How does an antibody grip a surface where charges of both signs lie beside small, greasy patches? Burying a polar group costs it its water, so it needs a partner in return, while a nonpolar side chain needs a space that fits. That is the problem posed by this site, largely made of strands, on a bacterial Big-1 domain-containing protein.

The target sequence: MVTVKVVWRDTGKPVKGSRVAIGFDGFTRGVTDSEYTDEDGEAHFDAEPGTGEVYVDGSTKHRGRISGRIVVYI

The starting antibody Fv: VH: QVQLRESGPGLVKPSQTLSLTCTVSGDSVTNEDYNWNWIRQRPGRGLEWIGYIFARGRAVYNPSLRSRIAISLETAKNQLSLRLSSVSAADTAIYYCARDTDVEDGEGDYRYIDFWGQGTLVTVSS VL: DIQMTQSPSSLSASVGDRVTITCRASHNINSKLNWYQQKPGKAPKLLIYAASTLQSGVPSRFSGSGSRTDFTLTISSLQPEDFAAYYCQQAFDLFFTFGQGTRLEIK

Backbone model:
Amino acid sequence: MVTVKVVWRDTGKPVKGSRVAIGFDGFTRGVTDSEYTDEDGEAHFDAEPGTGEVYVDGSTKHRGRISGRIVVYI
Amino acid sequence: QVQLRESGPGLVKPSQTLSLTCTVSGDSVTNEDYNWNWIRQRPGRGLEWIGYIFARGRAVYNPSLRSRIAISLETAKNQLSLRLSSVSAADTAIYYCARDTDVEDGEGDYRYIDFWGQGTLVTVSS
Amino acid sequence: DIQMTQSPSSLSASVGDRVTITCRASHNINSKLNWYQQKPGKAPKLLIYAASTLQSGVPSRFSGSGSRTDFTLTISSLQPEDFAAYYCQQAFDLFFTFGQGTRLEIK
């Protein structure tokens, strides 16, 4: 399971309602479906850890290892 | 300064695969500032986004079409390609390739499609 | 997933008129909305990005406003070359969507 937490760069507070997707290296069909962030700024993916990219609101916010909990800033 | 040009057969038979190429000049398809899109317009209809490919080679597809789409980069030729399988008359359209640009400012990231090819008509007919 | 609905689907107006076209998103898209113009037989052209930022080379009679779900494209004084189709497009989601278009015709 992978959790992406989205926070405001200025305040560090969680961002509700962002659209998050993950593109793992080795996927032939590109990216996961988009998930909305919840009240804690978190989106959850039933996926195995791996390398790739995290996308928030259509933009790349992380490249590299994707496992456990990842915090990204917008 | 950037130019995009679509090429491919103008006529495709039903059940076959539609294959198009977009040749890019003035920019590299590997420049990470840009993403490369396919968009179509069926007769009498509006614009329909098909998908795009990131400079690193990862594709993102319109969910309603994704089982039939393959987009790839051919970096040695500075090209992107579209393959659309199992076509029918509903796939008759003008097909555009287009560049989108990420713009960062202090308030966030914005993407928009700033350059379009001239389009190429593909007709699906027996 | 995120649907974009334009109003009206078509309208007729005279040179010199002030025209507004609206776009409604099914979900909050912040300000991540773009507007495009398409003349017959031509590729679309970017007018406005980020809801209100005018693209370089676009005449100042065009303006955009709105945020979240409700957006407006305004042409302050129509010129003959402005008769075209207009499309909104959201770039909030990884999966882009266009509105169905608004055709602006001469009266």

HC and LC mark the antibody's heavy and light chains, each numbered sequentially. Every structure and outcome here is a computed prediction, with no measured affinity behind it. Each candidate is compared with the parent sequence, the best design up to that point.

## Candidate 1: HC 32 and 54

Q: Would HC Glu32Asn with HC Phe54Ala leave binding unaffected?

A: No, predicted binding drops. HC Phe54 in CDR-H2 rests against target Tyr55, while HC Glu32 in CDR-H1 has no steady partner. The candidate has no reliable pose. Losing the aromatic contact is a plausible cause, but the swaps are not separated.

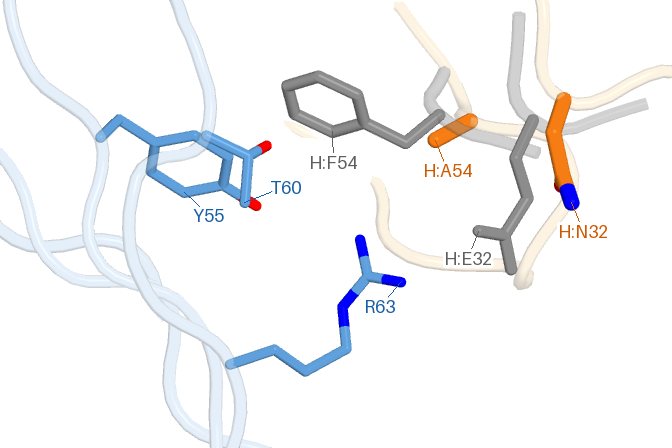
HC Phe54Ala and HC Glu32Asn with target Tyr55, Thr60 and Arg63, showing old side chains in gray, new in orange and target residues in blue. Throughout, dashed lines are the polar contacts of just the one model drawn; the text goes by what most predictions agree on, which may be fewer bonds.

## Candidate 2: HC 58 and LC 94

Q: Is HC Arg58Met with LC Leu94Tyr an upgrade?

A: No, it is a large predicted downgrade. HC Arg58 in CDR-H2 forms salt bridges with target Asp25 and Glu53, and hydrogen bonds with target Tyr55 and the Gly23 and Phe24 backbone. LC Leu94 in CDR-L3 nestles against target Val31, Tyr55 and Gly58. Methionine cannot supply that polar network, and tyrosine may be too bulky; either could explain why no pose is dependable.

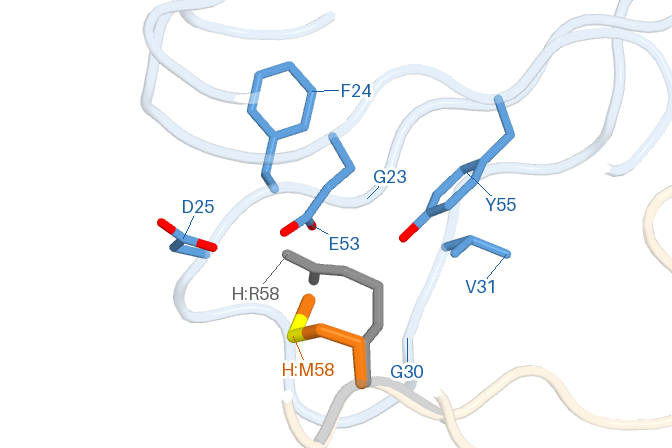
HC Arg58Met laid onto the parent's pose, with target Gly23, Phe24, Asp25, Glu53 and Tyr55.

## Candidate 3: LC 95

Q: If LC Phe95Arg were adopted, would it be worth keeping?

A: Yes, modelled binding improves. In CDR-L3, the phenylalanine leans on target Val31, whereas arginine hydrogen-bonds to the target Thr32 backbone. A long donor side chain seems to suit this loop, even though HC Val60 and HC Arg66 lose their target contacts. This becomes the parent sequence.

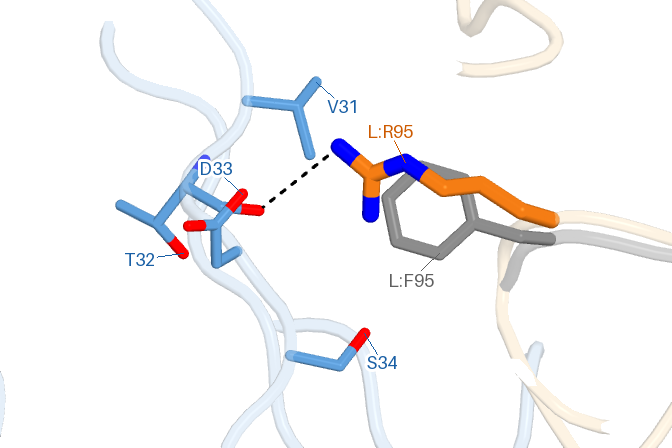
LC Phe95Arg with target Val31, Thr32, Asp33 and Ser34.

## Candidate 4: LC 32 and 95

Q: Better, worse or tie for LC Lys32Glu with LC Arg95Asn?

A: Much worse, by prediction. LC Lys32 in CDR-L1 touches target Asp57 and hydrogen-bonds to its backbone; glutamate would bring like charges together. Asparagine may also be too short to reach target Thr32 as LC Arg95 does. The pose becomes uncertain, and the blame cannot be divided.

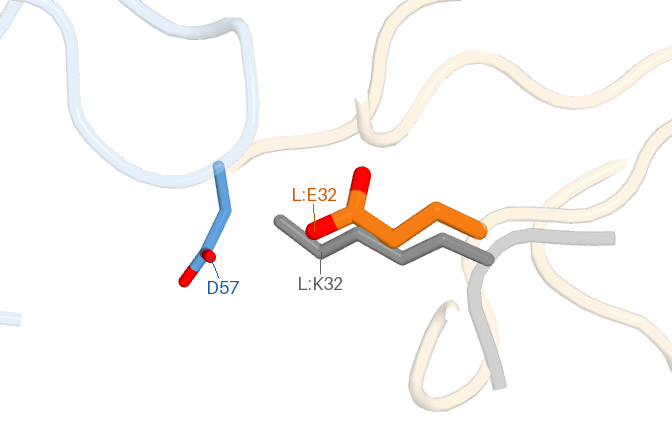
LC Lys32Glu with target Asp57.

## Candidate 5: LC 95

Q: Is it true that LC Arg95Ile would make no difference?

A: No, binding is expected to fall. Arginine's bond to the target Thr32 backbone disappears, and isoleucine, whose side chain cannot donate a hydrogen bond, finds no lasting contact in its place.

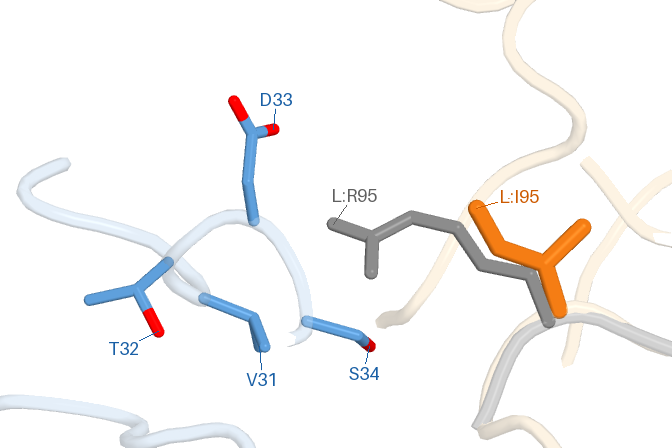
LC Arg95Ile with target Val31 through Ser34.

## Candidate 6: HC 54

Q: Does HC Phe54Trp improve on the parent sequence?

A: No, it is a steep downgrade in predicted binding. Phenylalanine lies against target Tyr55, but with tryptophan the complex cannot be placed with confidence. Being aromatic is evidently insufficient, perhaps because the larger ring system does not fit.

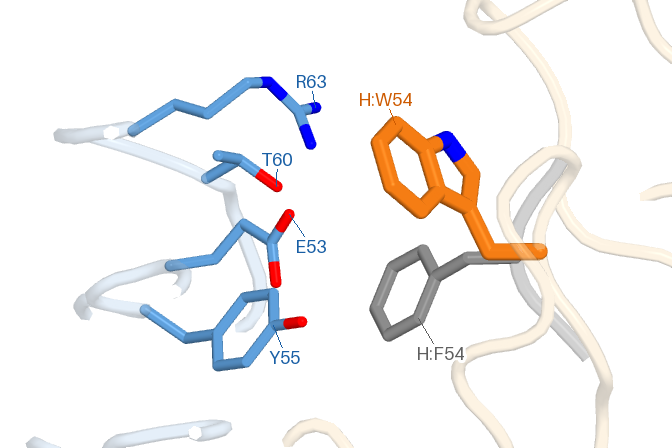
HC Phe54Trp laid onto the parent's pose, with target Glu53, Tyr55, Thr60 and Arg63.

## Candidate 7: HC 61 and 109

Q: Would HC Tyr61Asp with HC Asp109Thr be worth keeping?

A: Yes, computed binding improves. Neither residue at HC 61, in CDR-H2, holds a steady contact here. At HC 109, in CDR-H3, threonine still touches target Ser59 but trades a salt bridge with target Lys61 for a hydrogen bond.

HC Glu104 now pairs with that lysine, HC Arg111 meets target Gly58, and LC Asn28 bonds to target Tyr36, while LC Lys32 and LC Phe92 lose backbone bonds. This comparison alone credits neither swap, and both enter the parent sequence.

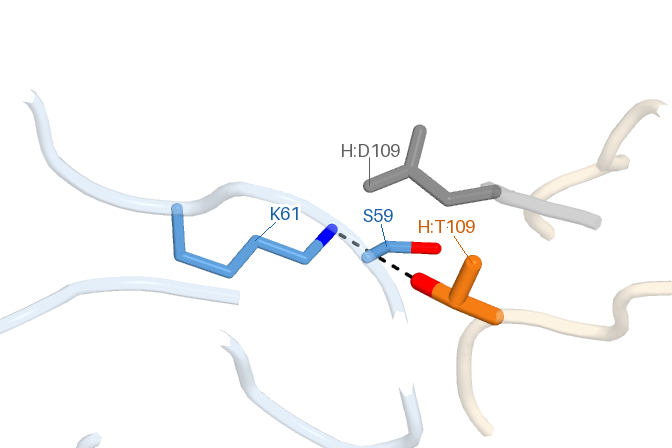
HC Asp109Thr with target Ser59 and Lys61.

## Candidate 8: LC 95

Q: Which tag fits LC Arg95Val: better, worse or tie?

A: Worse, in the model. Arginine now bonds to the backbone of both target Val31 and Thr32, while valine makes no persistent contact. Like isoleucine, it presumably lacks both the reach and the donor groups.

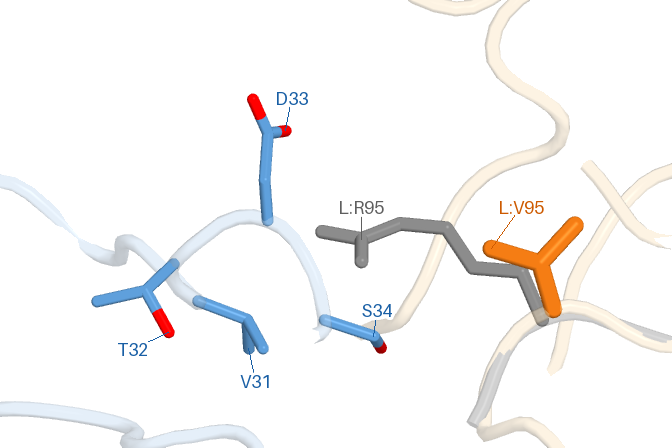
LC Arg95Val with target Val31 through Ser34.

## Candidate 9: HC 58 and 104

Q: Would binding be unchanged by HC Arg58Ile with HC Glu104Thr?

A: No, it is predicted to drop sharply. The swaps remove the charges that pair HC Arg58 with target Asp25 and Glu53, and HC Glu104 with target Lys61. No trustworthy pose remains. Suspicion again falls on losing the arginine, though a second swap again clouds the case.

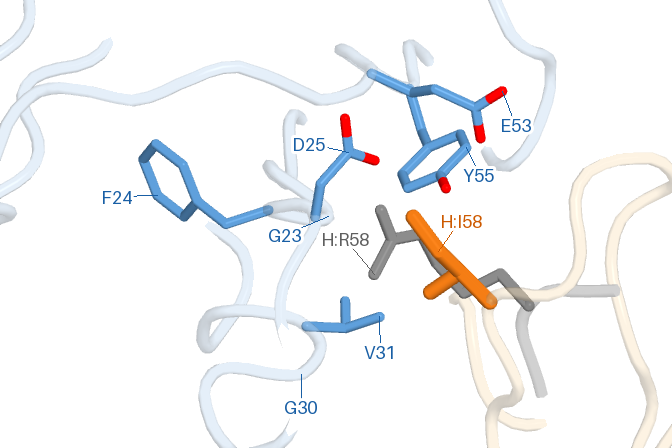
HC Arg58Ile with target Gly23, Phe24, Asp25, Glu53 and Tyr55.

## Candidate 10: LC 92

Q: Is LC Phe92Gln a step up?

A: Yes, it is a predicted upgrade. This CDR-L3 phenylalanine covers target Ser18, Arg19, Tyr36 and Asp57. Glutamine keeps the Arg19 contact and hydrogen-bonds to Asp57, which may repay the lost ring surface. LC Asn30 also gains a bond to the target Gly17 backbone, and LC Leu94 exchanges target Gly58 for Ala21. The parent sequence takes the glutamine.

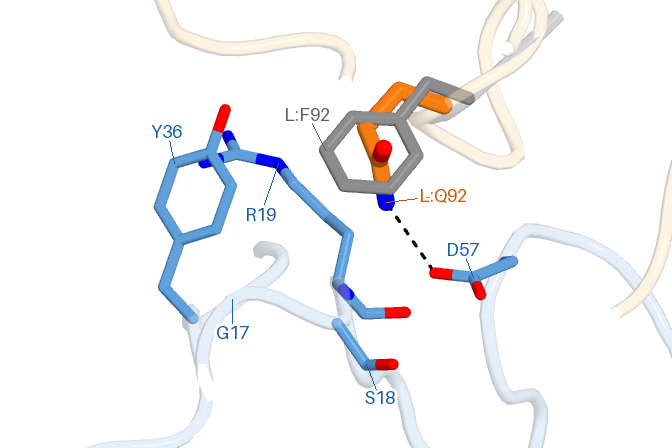
LC Phe92Gln with target Gly17, Ser18, Arg19, Tyr36 and Asp57.

## Candidate 11: LC 95

Q: If LC Arg95Tyr were adopted, would it earn its place?

A: No, modelled binding declines badly. Arginine's bonds to the target Val31 and Thr32 backbone give way to an unresolved pose. Tyrosine can donate a hydrogen bond, but its rigid ring may be unable to aim it as a flexible arginine can.

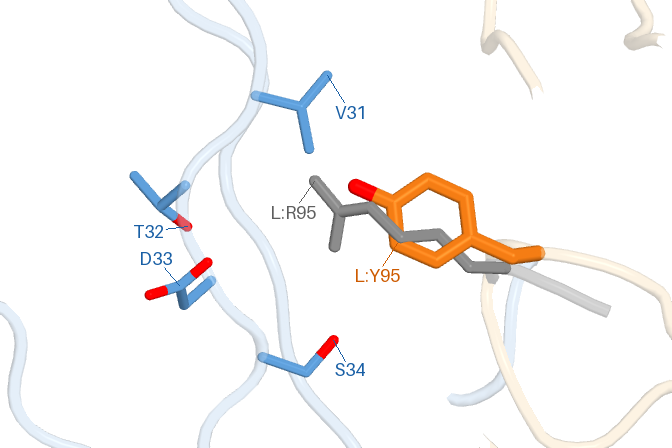
LC Arg95Tyr with target Val31 through Ser34.

## Candidate 12: HC 109

Q: Is the reversal HC Thr109Asp better, worse or a tie?

A: Far worse, according to the prediction. Threonine's hydrogen bond to target Lys61 becomes a salt bridge, and aspartate also touches target Ser59. These contacts do not explain the loss. The single swap does show that threonine is favored in this background, possibly because a charge here is costly to strip of water.

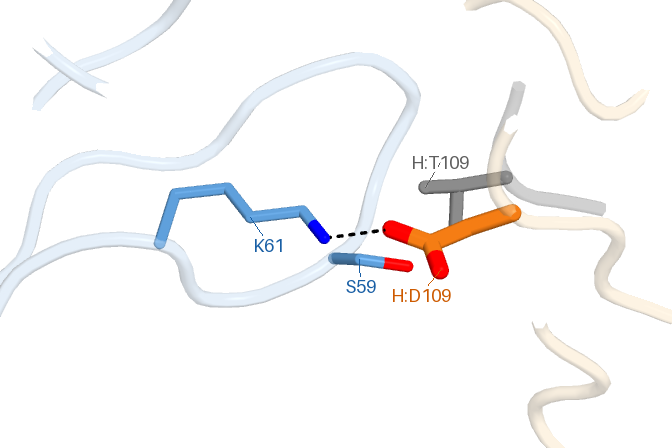
HC Thr109Asp with target Ser59 and Lys61.

## Candidate 13: HC 104 and LC 94

Q: Is it true that HC Glu104Gln with LC Leu94Phe leaves binding as it is?

A: No, expected binding falls steeply. Glutamine cannot keep the salt bridges from HC Glu104 to target Arg9 and Lys61. Phenylalanine may crowd the patch that LC Leu94 fills at target Ala21, Val31 and Tyr55. Without a credible pose, both explanations stay open.

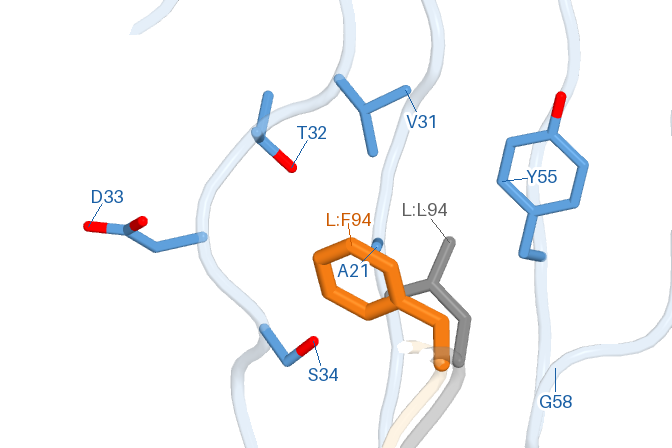
LC Leu94Phe laid onto the parent's pose, with target Ala21, Val31, Tyr55 and Gly58.

## Candidate 14: HC 56 and 111

Q: Is HC Arg56Asn with HC Arg111Tyr an advance?

A: No, it is a major predicted setback. HC Arg56 in CDR-H2 lies against target Arg63 despite their like charges, and HC Arg111 in CDR-H3 bonds to the target Gly58 backbone. The candidate settles into no clear pose. Any relief from repulsion may be outweighed by losing that bond, although neither swap is tested alone.

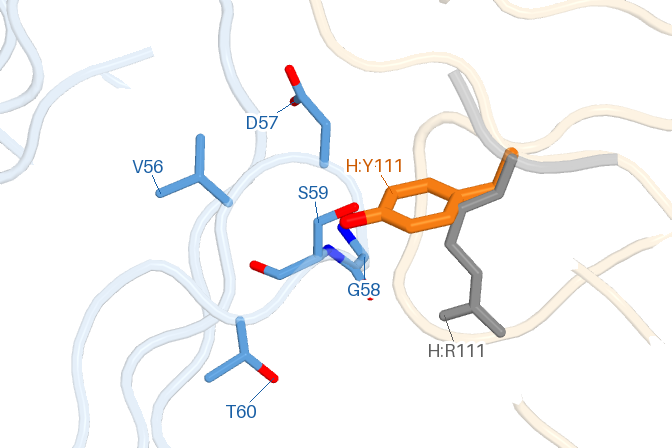
HC Arg111Tyr laid onto the parent's pose, with target Asp57, Gly58 and Ser59.

## Candidate 15: LC 92 and 94

Q: Would LC Gln92Phe with LC Leu94Ile be worth adopting?

A: Yes, predicted binding improves. LC Phe92 gives up glutamine's bond to target Asp57, regains target Ser18 and Tyr36, and bonds backbone to backbone with target Gly58. LC Ile94 keeps leucine's contacts and adds Gly58. HC Arg56 gains a salt bridge to target Glu53, while LC Asn30 loses its bond to target Gly17.

Both swaps enter the parent sequence. It now differs from candidate 7 only by LC Leu94Ile, suggesting that isoleucine's branching fits better alongside LC Phe92.

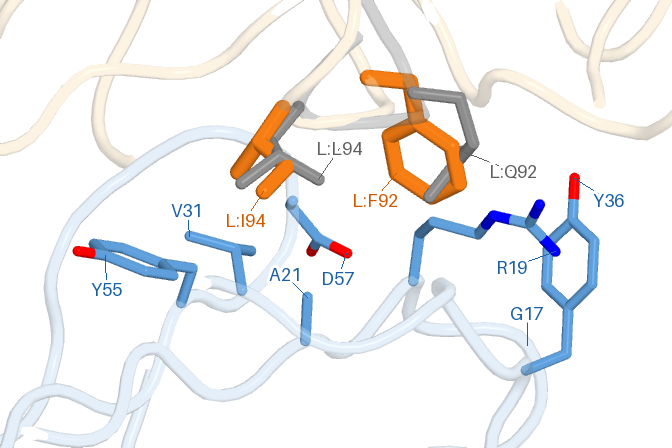
LC Gln92Phe and LC Leu94Ile with target Arg19, Ala21, Val31, Tyr36, Tyr55 and Asp57.

## Candidate 16: HC 56 and LC 92

Q: How should HC Arg56Asn with LC Phe92Tyr be tagged: better, worse or tie?

A: Worse, as computed. Asparagine escapes target Arg63 but reduces the salt bridge with target Glu53 to a hydrogen bond. Tyrosine adds bonds to target Asp57 and the Gly17 backbone, yet loses target Ser18 and Tyr36; LC Asn28 also lets go of Tyr36. The new bonds apparently fail to cover the losses, whichever swap is responsible.

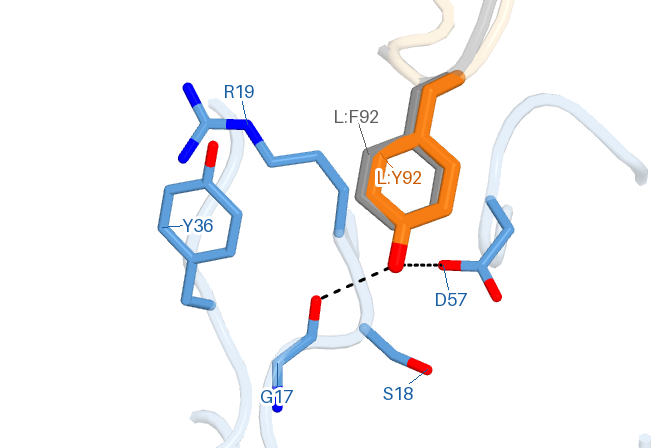
LC Phe92Tyr with target Gly17, Ser18, Arg19, Tyr36 and Asp57.

## Candidate 17: HC 111 and LC 94

Q: Would HC Arg111Thr with LC Ile94His leave binding untouched?

A: No, a large drop is predicted. Threonine is probably too short for the bond from HC Arg111 to the target Gly58 backbone. Histidine puts a polar ring where LC Ile94 meets target Ala21, Val31, Tyr55 and Gly58. No convincing pose emerges, and either swap could be the cause.

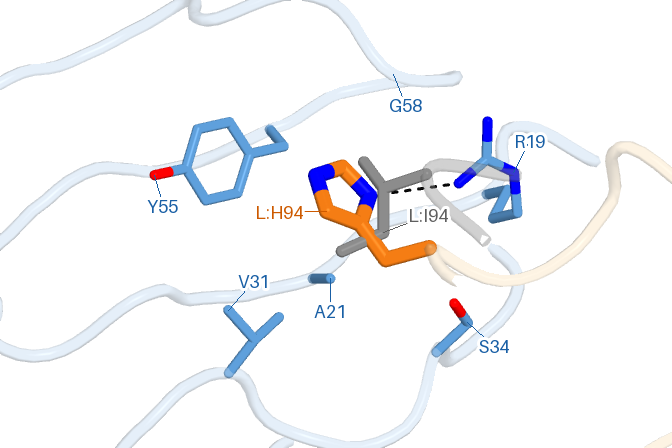
LC Ile94His with target Ala21, Val31, Tyr55 and Gly58.

## What the target asks of a binder

The best design overall is candidate 15, carrying HC Tyr61Asp, HC Asp109Thr, LC Leu94Ile and LC Phe95Arg. Its predicted binding is far better than the start's, and its interface is modelled with confidence.

Its sequence: VH: QVQLRESGPGLVKPSQTLSLTCTVSGDSVTNEDYNWNWIRQRPGRGLEWIGYIFARGRAVDNPSLRSRIAISLETAKNQLSLRLSSVSAADTAIYYCARDTDVEDGEGTYRYIDFWGQGTLVTVSS VL: DIQMTQSPSSLSASVGDRVTITCRASHNINSKLNWYQQKPGKAPKLLIYAASTLQSGVPSRFSGSGSRTDFTLTISSLQPEDFAAYYCQQAFDIRFTFGQGTRLEIK

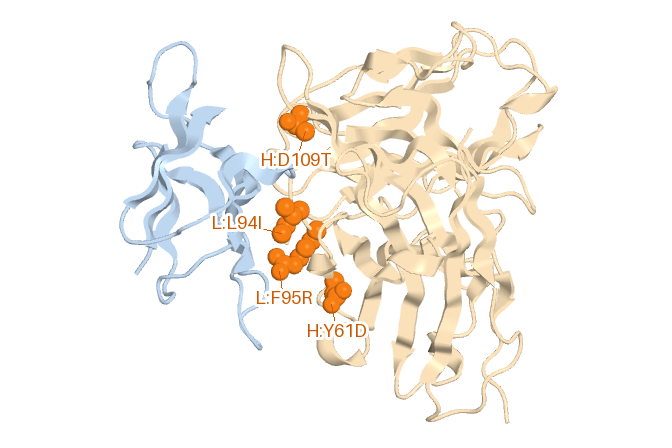
The final complex, with the target pale blue, the binder pale orange and side chains that differ from the start as orange spheres.

The predictions favor long, positive donors aimed at target backbone: LC Arg95 at Val31 and Thr32, HC Arg111 at Gly58, LC Lys32 at Asp57, and HC Arg58 at Gly23 and Phe24. HC Arg58 also pairs with target Asp25 and Glu53, and HC Arg56 shares Glu53. Among these positions, only LC 95 is tested by single swaps. LC Asp93, never varied, supplies the opposite charge for target Arg19.

Around target Tyr55, they favor closely fitted nonpolar groups, namely phenylalanine at HC 54 and isoleucine at LC 94. LC 92 accommodates glutamine or phenylalanine beside target Arg19 and Asp57, and HC 109 prefers neutral threonine near target Ser59.

They argue against tryptophan at HC 54, aspartate at HC 109, and aliphatic or aromatic residues at LC 95. On the weaker evidence of paired swaps, they also discourage rings at LC 94 and removing the interface's charged anchors.